# Mutating a minibinder against adenylyl-sulfate kinase

Target, adenylyl-sulfate kinase: MADGTAKGFVLWFTGLSGSGKSTLAEKVAGELRSAGRKVEILDGDEVRTHLCKGLGFSKEGRDTNIRRIGYVAHLLARNGVVAITAAISPYRTIRDENRRLCGDFLEVFVDCPLEECMKRDVKGLYKKALAGEIPQFTGVSDPYEPPEKAEVVVRTAEESIEESARKILAAIRAHGYLA

Starting binder: MSEDERWYERLDELVELLIRLGFEPYSLARIAKLVLSSEEAFDEILEKLREGEPKEVVEEVVRKYQ

Predicted structure:
């Protein structure tokens, strides 16, 4: 049962590994849940997904994964749920395809410079990618295409998690998805 | 029919059958999330739905994969 008049929507995070997407997604989800919204975060760790599920690292395999995430996000939103996606989702064309599909869609660009993400390298993924142990790793051996018209840009190298979350929540309110 | 088209058709069928069984929107959403991550869960849940199993049986299968 939906929460009164609240409409579901898709909150689509995009950004490099190590940019803070997952941490921000959890923070924002917590705030939305505290405000009475039903929220689901879709698994968007493409590196872990491809390694664990045997999906190819090709552009086609990545596009398939992101399209499926978008389709499920759309279904959740149509059922009154806030669908948060925290995938890298590196290709602009596929993100824009999902934007058109979903309709009620807010894109959050988690802008952290590659050098800063590499310095942080909390899980050692950049180290492994540079050693050739992870093929087609976004930002190392595969491109990342920043969005040109994201509704929100957060700069996690310069902002606290609280500052970035406030920007995202303000945009959610400004677009009418939260009171 | 491409593999992608088949996947979407299976998902649409799953969602429709869950609605017919009276799954609440949030429960339906969580199941959709689950099957996105697990082909094994997708196959078993859809099989039980296609067999006409009651909601309680489908719920038990969902819990198996959580």
């Amino acid at each position: 049962m939906a929460d009164g008049t609240a409409k579901g929507f898709v909150l689509w995070f995009t950004g490099l590994s190590g940019s803070g997407k997952s941490t921000l997604a959890e923070k924002v989800a917590g705030e939305l849940r505290s405000a009475g919204r039903k929220v689901e975060i879709l698994d968007g760790d493409e590196v872990r997904t491809h390694l664990c599920k045997g999906l190819g690292f090709s552009k086609e395999g990545r596009d398939t994964n992101i399209r499926r995430i978008g389709y499920v996000a759309h279904l959740l939103a149509r059922n009154g749920v806030v669908a948060i996606t925290a995938a890298i989702s590196p290709y602009r064309t596929i993100r824009d395809e999902n934007r058109r599909l979903c309709g009620d869609f807010l894109e959050v660009f988690v802008d952290c410079p590659l050098e800063e993400c590499m310095k942080r390298d909390v899980k050692g993924l950049y180290k492994k990618a540079l050693a050739g142990e992870i093929p087609q790793f976004t930002g190392v051996s595969d491109p990342y295409e920043p969005p040109e018209k994201a509704e929100v840009v957060v700069r996690t190298a310069e902002e606290s998690i609280e500052e970035s979350a406030r920007k995202i929540l303000a945009a959610i309110r400004a677009h009418g998805y939260l009171a | 029919m491409s593999e992608d088209e088949r996947w979407y058709e299976r998902l649409d069928e799953l969602v429709e059958l869950l609605i017919r069984l009276g799954f609440e929107p949030y429960s339906l959403a969580r199941i959709a999330k689950l099957v996105l991550s697990s082909e094994e869960a997708f196959d078993e849940i859809l099989e039980k739905l296609r067999e006409g199993e009651p909601k309680e049986v489908v719920e038990e299968v969902v819990r198996k994969y959580q």

All structures and binding changes here are computed predictions, not measurements.

## Round 1

Is Y8→L + A32→K a good or bad idea for predicted binding?

A very bad one, so the starting design remains the incumbent. Binder Y8 rests against target Y71, and binder A32 grazes target V72 and L76. The variant cannot be placed reliably. A long, charged lysine may fit poorly beside that hydrophobic patch, though losing the tyrosine ring could also matter.

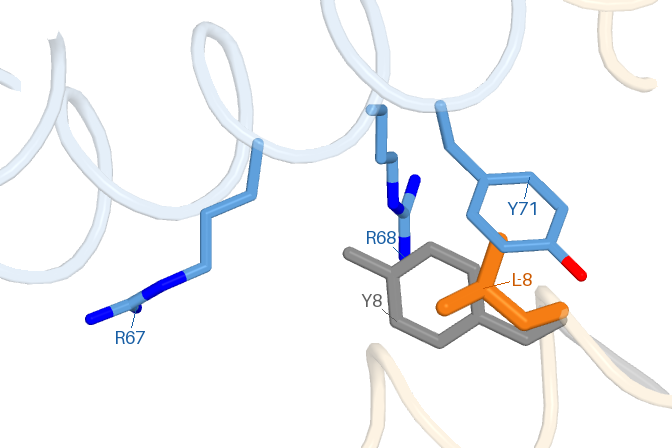
Y8→L overlaid on the earlier pose, with the old side chain gray, the new one orange, and target R67, R68 and Y71 blue. Dashes in these pictures mark polar contacts in a single prediction; the text counts only contacts that most of the models share.

## Round 2

Is the target expected to be bound less tightly after D12→G + L21→K + R30→K?

Yes, less tightly. Glycine gives up binder D12's hydrogen bond and packing with target Y71. Binder K30 preserves the salt bridge to target E40 but loses arginine's packing there, and position 21 makes no lasting contact either way. Either loss could contribute.

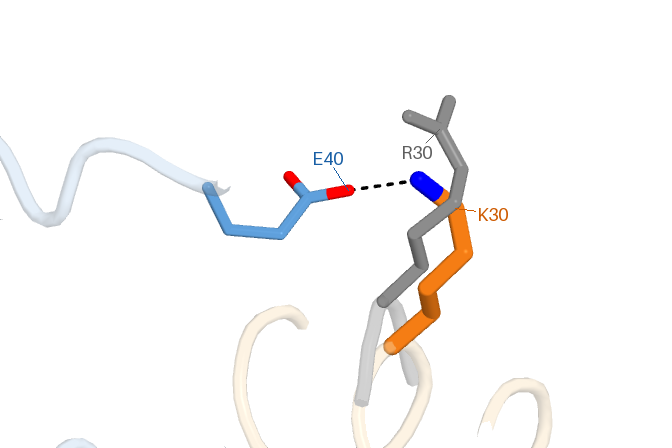
R30→K beside target E40.

## Round 3

Does D4→E + L11→M damage the modelled interface?

No, predicted binding improves, and both mutations carry forward. In the binder's first helix, M11 keeps leucine's contacts with target Y71 and L75 and adds V72. Position 4 trades its salt bridge with target R68 for a glancing contact with T64, while binder L36 gains a backbone hydrogen bond to target K53. Flexible methionine may fit the hydrophobic surface better, but its effect is not isolated.

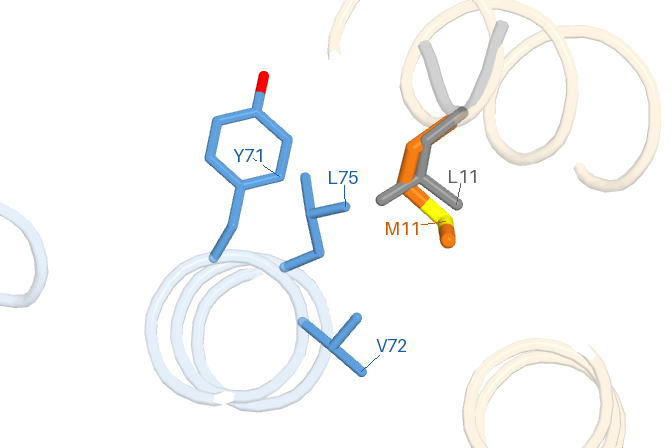
L11→M with target Y71, V72 and L75.

## Round 4

Which is predicted to bind more tightly, the A29→V + R30→W variant or the incumbent?

The incumbent, by far. In the binder's second helix, A29 nestles against target L76 and V81; valine contacts E40 and L76 instead. Binder R30 only brushes target E40, and tryptophan finds no stable partner. Contacts with target Y71, K38 and K53 also disappear elsewhere, suggesting that the added bulk disturbs the fit.

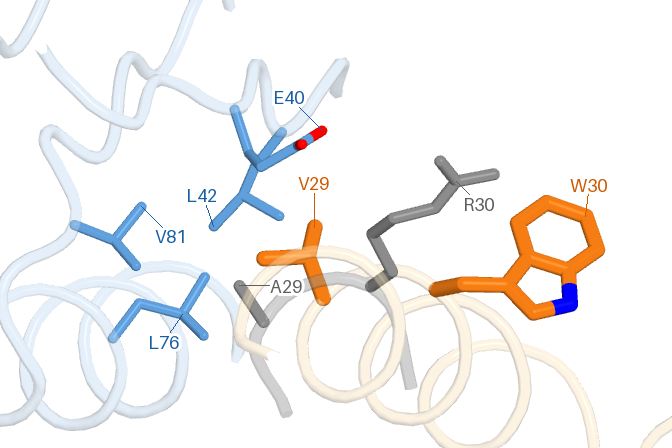
A29→V + R30→W with target E40, L42, L76 and V81.

## Round 5

Does Y8→E + L36→F strengthen the binder's modelled hold?

No, predicted binding gets much weaker. Binder E8 still meets target Y71, but with a charge in place of a ring. Binder F36 retains target R68, I69 and V72, exchanges L42 for L51, and loses the backbone bond to K53. Target V72 also passes from binder M11 to W7. Either mutation could be responsible.

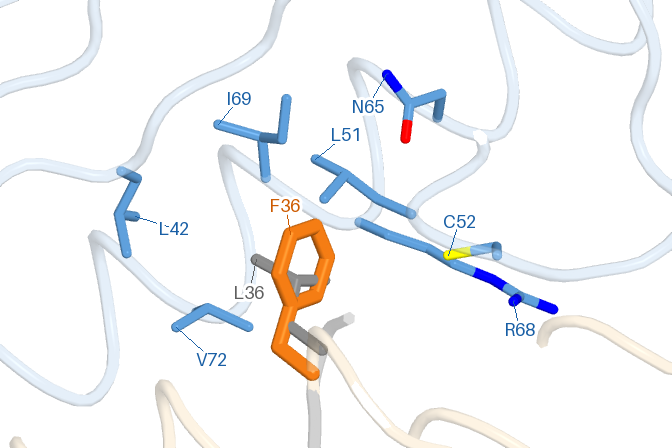
L36→F among target L42, L51, R68, I69 and V72.

## Round 6

Is L28→F + K33→L + L36→I predicted to be affinity-enhancing, affinity-reducing or affinity-neutral?

Affinity-reducing, in the model. Binder K33 forms a salt bridge with target E40 and a hydrogen bond to the I41 backbone; leucine can make neither and keeps only the packing against L42. Binder I36 holds target R68 and I69 but loses L42, V72 and K53. Firmer contact between binder F28 and target L76 apparently cannot compensate.

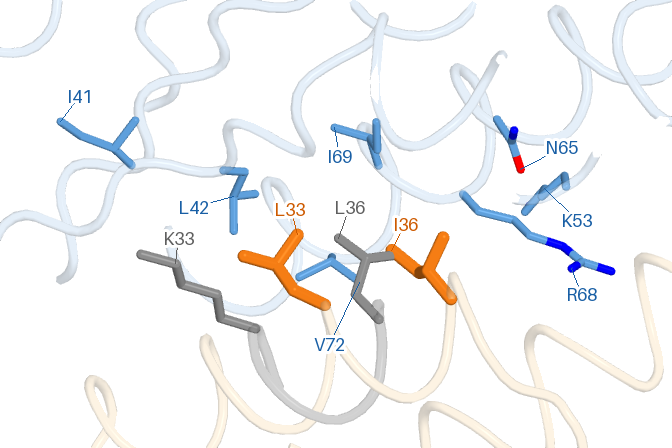
K33→L + L36→I with target I41, L42, R68, I69 and V72.

## Round 7

Is Y8→A + M11→F a good or bad idea for predicted binding?

A bad idea: computed binding drops sharply. Both binder positions keep their target partners, and binder V15 even gains target L75, so the contacts do not explain the result. Alanine may cover target Y71 too sparsely, or rigid phenylalanine may fit less well than methionine.

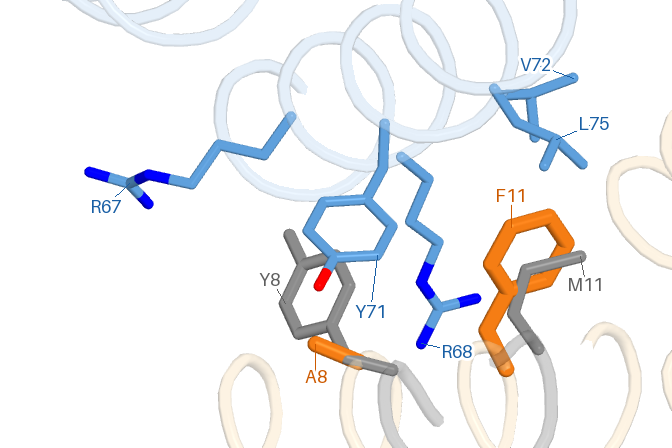
Y8→A + M11→F facing target Y71, V72 and L75.

## Round 8

Is the target expected to be held less tightly after E4→R + M11→Q + L28→K?

Yes, far less tightly, and no dependable bound arrangement emerges. Glutamine puts a polar group where binder M11 meets target Y71, V72 and L75. Binder E4 skims target T64, and binder L28 skims target L76 and N79; both positions become positive. The added polarity or charge plausibly suits this surface poorly.

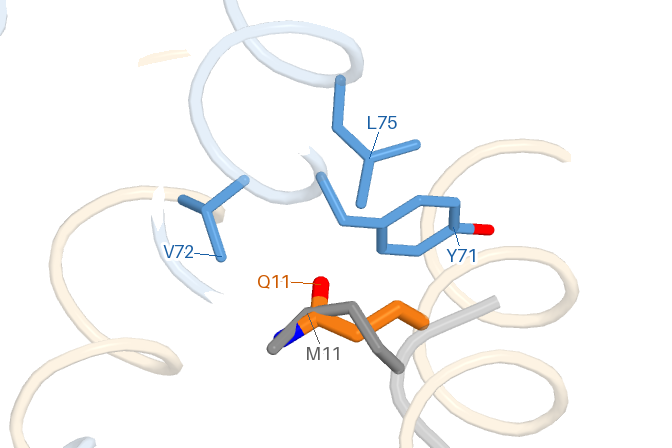
M11→Q with target Y71, V72 and L75.

## Round 9

Does I19→V + L28→I + R30→K harm the modelled interface?

Yes, predicted binding suffers. Binder positions 19 and 28 lose their faint contacts with target N79, and 28 also leaves L76. Binder K30 gains a salt bridge to target E40, a reminder that a new charge pair does not guarantee a better design.

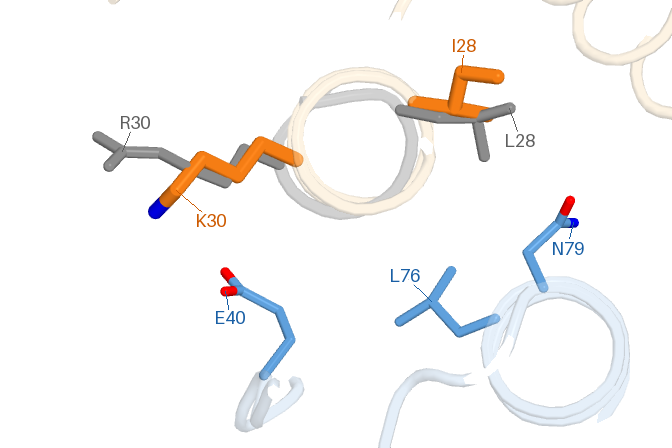
L28→I + R30→K with target E40, L76 and N79.

## Round 10

Between the incumbent and the E3→P + R10→N + D12→G variant, which has tighter predicted binding?

The variant, which becomes the incumbent. Binder positions 3 and 10 have no consistent target contact before or after. Glycine loses the hydrogen bond to target Y71, yet binder V15 and L28 now settle against target L75 and L76, respectively. The helices may seat better on this hydrophobic patch, though no single mutation can take the credit.

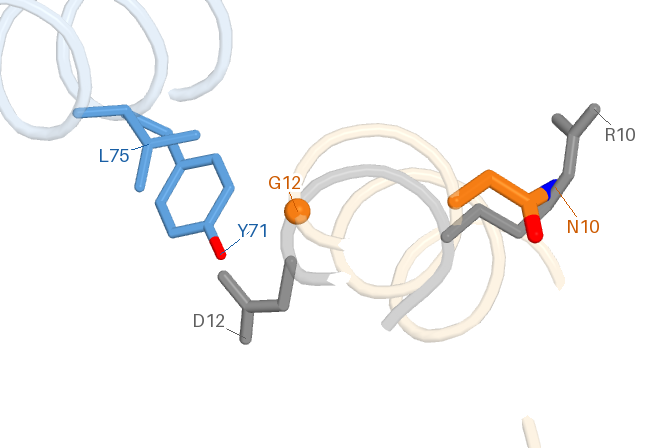
R10→N + D12→G with target Y71 and L75.

## Round 11

Does E4→Q + K33→E + E39→K strengthen the predicted grip on the target?

No, modelled binding weakens greatly, leaving the binder's placement uncertain. In the current incumbent, E4 forms a salt bridge with target R68 and K33 with target E40, while binder E39 has no regular partner. Neutralising one pair and making the other repulsive is a likely explanation.

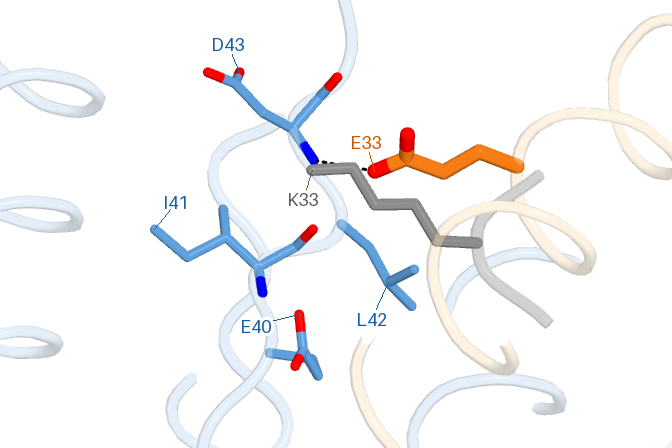
K33→E beside target E40, I41, L42 and D43.

## Round 12

Does E4→Y + R30→V + K33→R enhance, reduce or preserve predicted affinity?

It greatly reduces predicted affinity, and the model finds no convincing complex. Tyrosine removes the charge facing target R68, and valine replaces an arginine that only grazes target E40. Binder R33 stays positive, but its broader tip might not reproduce lysine's fit against target E40 and I41.

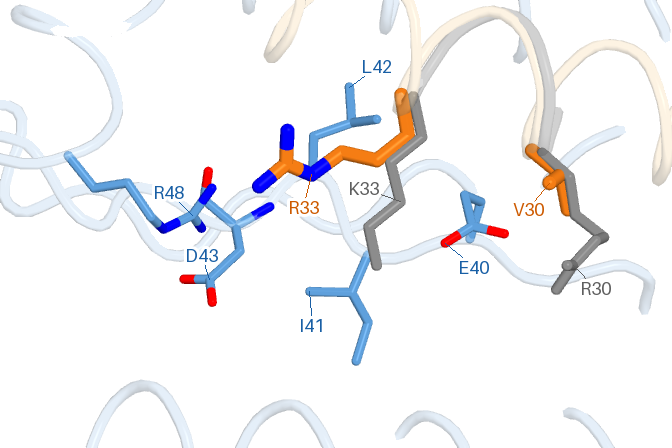
R30→V + K33→R overlaid on the earlier pose, with target E40, I41, L42, D43 and R48.

## Round 13

For predicted binding, is L28→K + A29→G + L36→F a good or bad idea?

A very bad one. Binder K28 and G29 abandon the packing around target L76, N79 and V81, leaving a light touch and a backbone hydrogen bond, respectively, at target E40. Binder F36 adds target V47, but the binder shifts and its K33 loses both polar links. Stripping hydrophobic contacts from the second helix may unseat it.

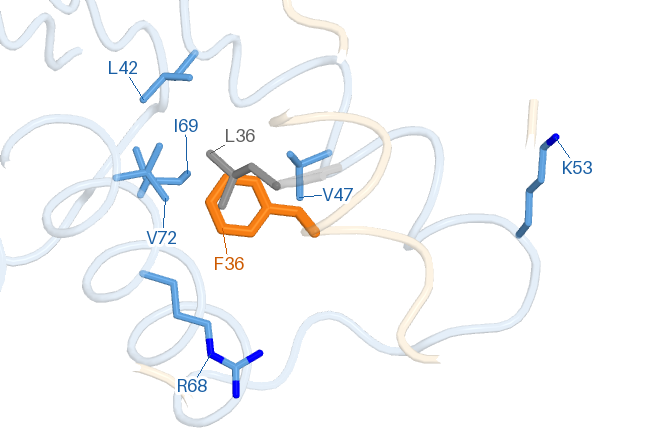
L36→F among target V47, R68, I69 and V72.

## Round 14

Will the modelled binding be looser after E4→Q + R30→E + L36→F?

Yes, much looser, with no trustworthy placement. Glutamine cannot keep the salt bridge to target R68, and binder E30 brings a like charge near target E40. Phenylalanine may also crowd leucine's site against target R68, I69 and V72, though it always comes with other mutations.

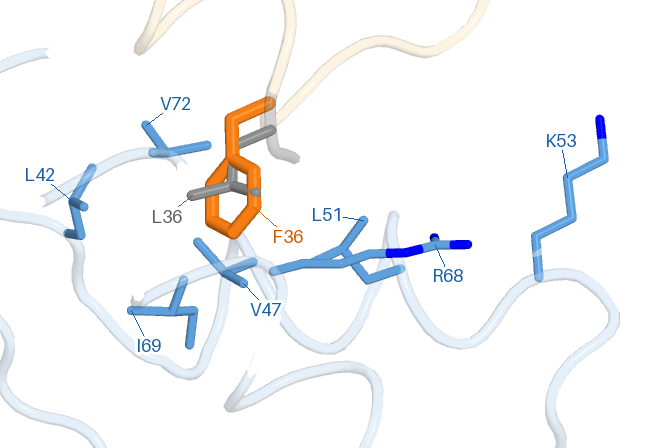
L36→F with target L42, L51, R68, I69 and V72.

## Round 15

Does L28→I + E39→D damage the predicted interface?

Yes, computed binding suffers badly. Binder I28 loses leucine's packing with target L76 and N79, while position 39, previously unengaged, just reaches target K53. Elsewhere, binder M11 moves from target V72 to L75, which binder V15 leaves. Isoleucine branches nearer the backbone and may reach the target less well, consistent with round 9.

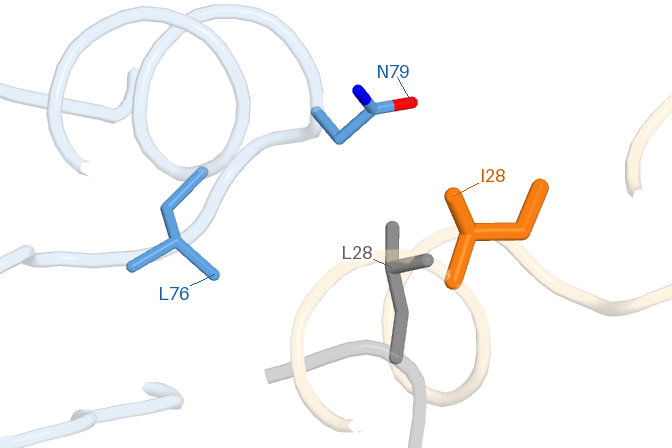
L28→I with target L76 and N79.

## Round 16

Which is expected to bind more tightly, the I19→V + L21→K variant or the incumbent?

The variant, and both mutations are kept. Binder position 19 still brushes target N79 and position 21 remains unengaged, so the contacts offer no explanation. Each mutation appears earlier in a losing combination with R30→K, which casts suspicion on that change without isolating it.

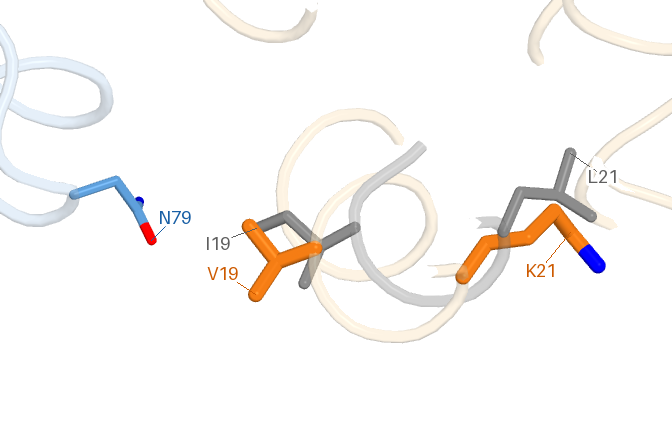
I19→V + L21→K with target N79.

## The overall best design

The round 16 variant carries E3→P + D4→E + R10→N + L11→M + D12→G + I19→V + L21→K. Its interface is confidently modelled, and its predicted binding is far better than the starting design's.

Its sequence: MSPEERWYENMGELVELLVRKGFEPYSLARIAKLVLSSEEAFDEILEKLREGEPKEVVEEVVRKYQ

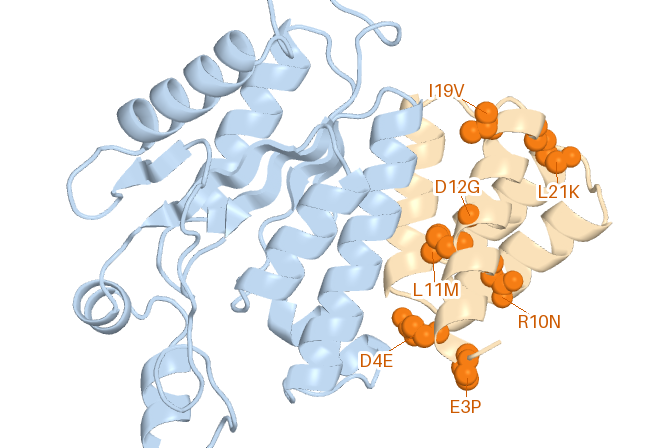
The final complex, with the target pale blue, the binder pale orange, and side chains that differ from the start as orange spheres.

## What this target wants

The predictions favor a hydrophobic centre flanked by salt bridges. On the binder's first helix, that means aromatic W7 and Y8 against target R68 and Y71, flexible M11 against target Y71 and V72, and V15 against target L75. On the second, it means L28 and small A29 and A32 around target L76, with L36 against target R68, I69 and V72. Acidic binder E4 pairs with target R68, while binder K33 engages target E40 and the I41 backbone.

The predictions disfavor combinations that replace binder Y8, K33 or L36, alter A29, put isoleucine at 28, or bring polar side chains to 11, 28 or 32. Every variant replacing binder R30 also loses, despite its light contact. Because the mutations come in groups, each of these preferences remains an inference.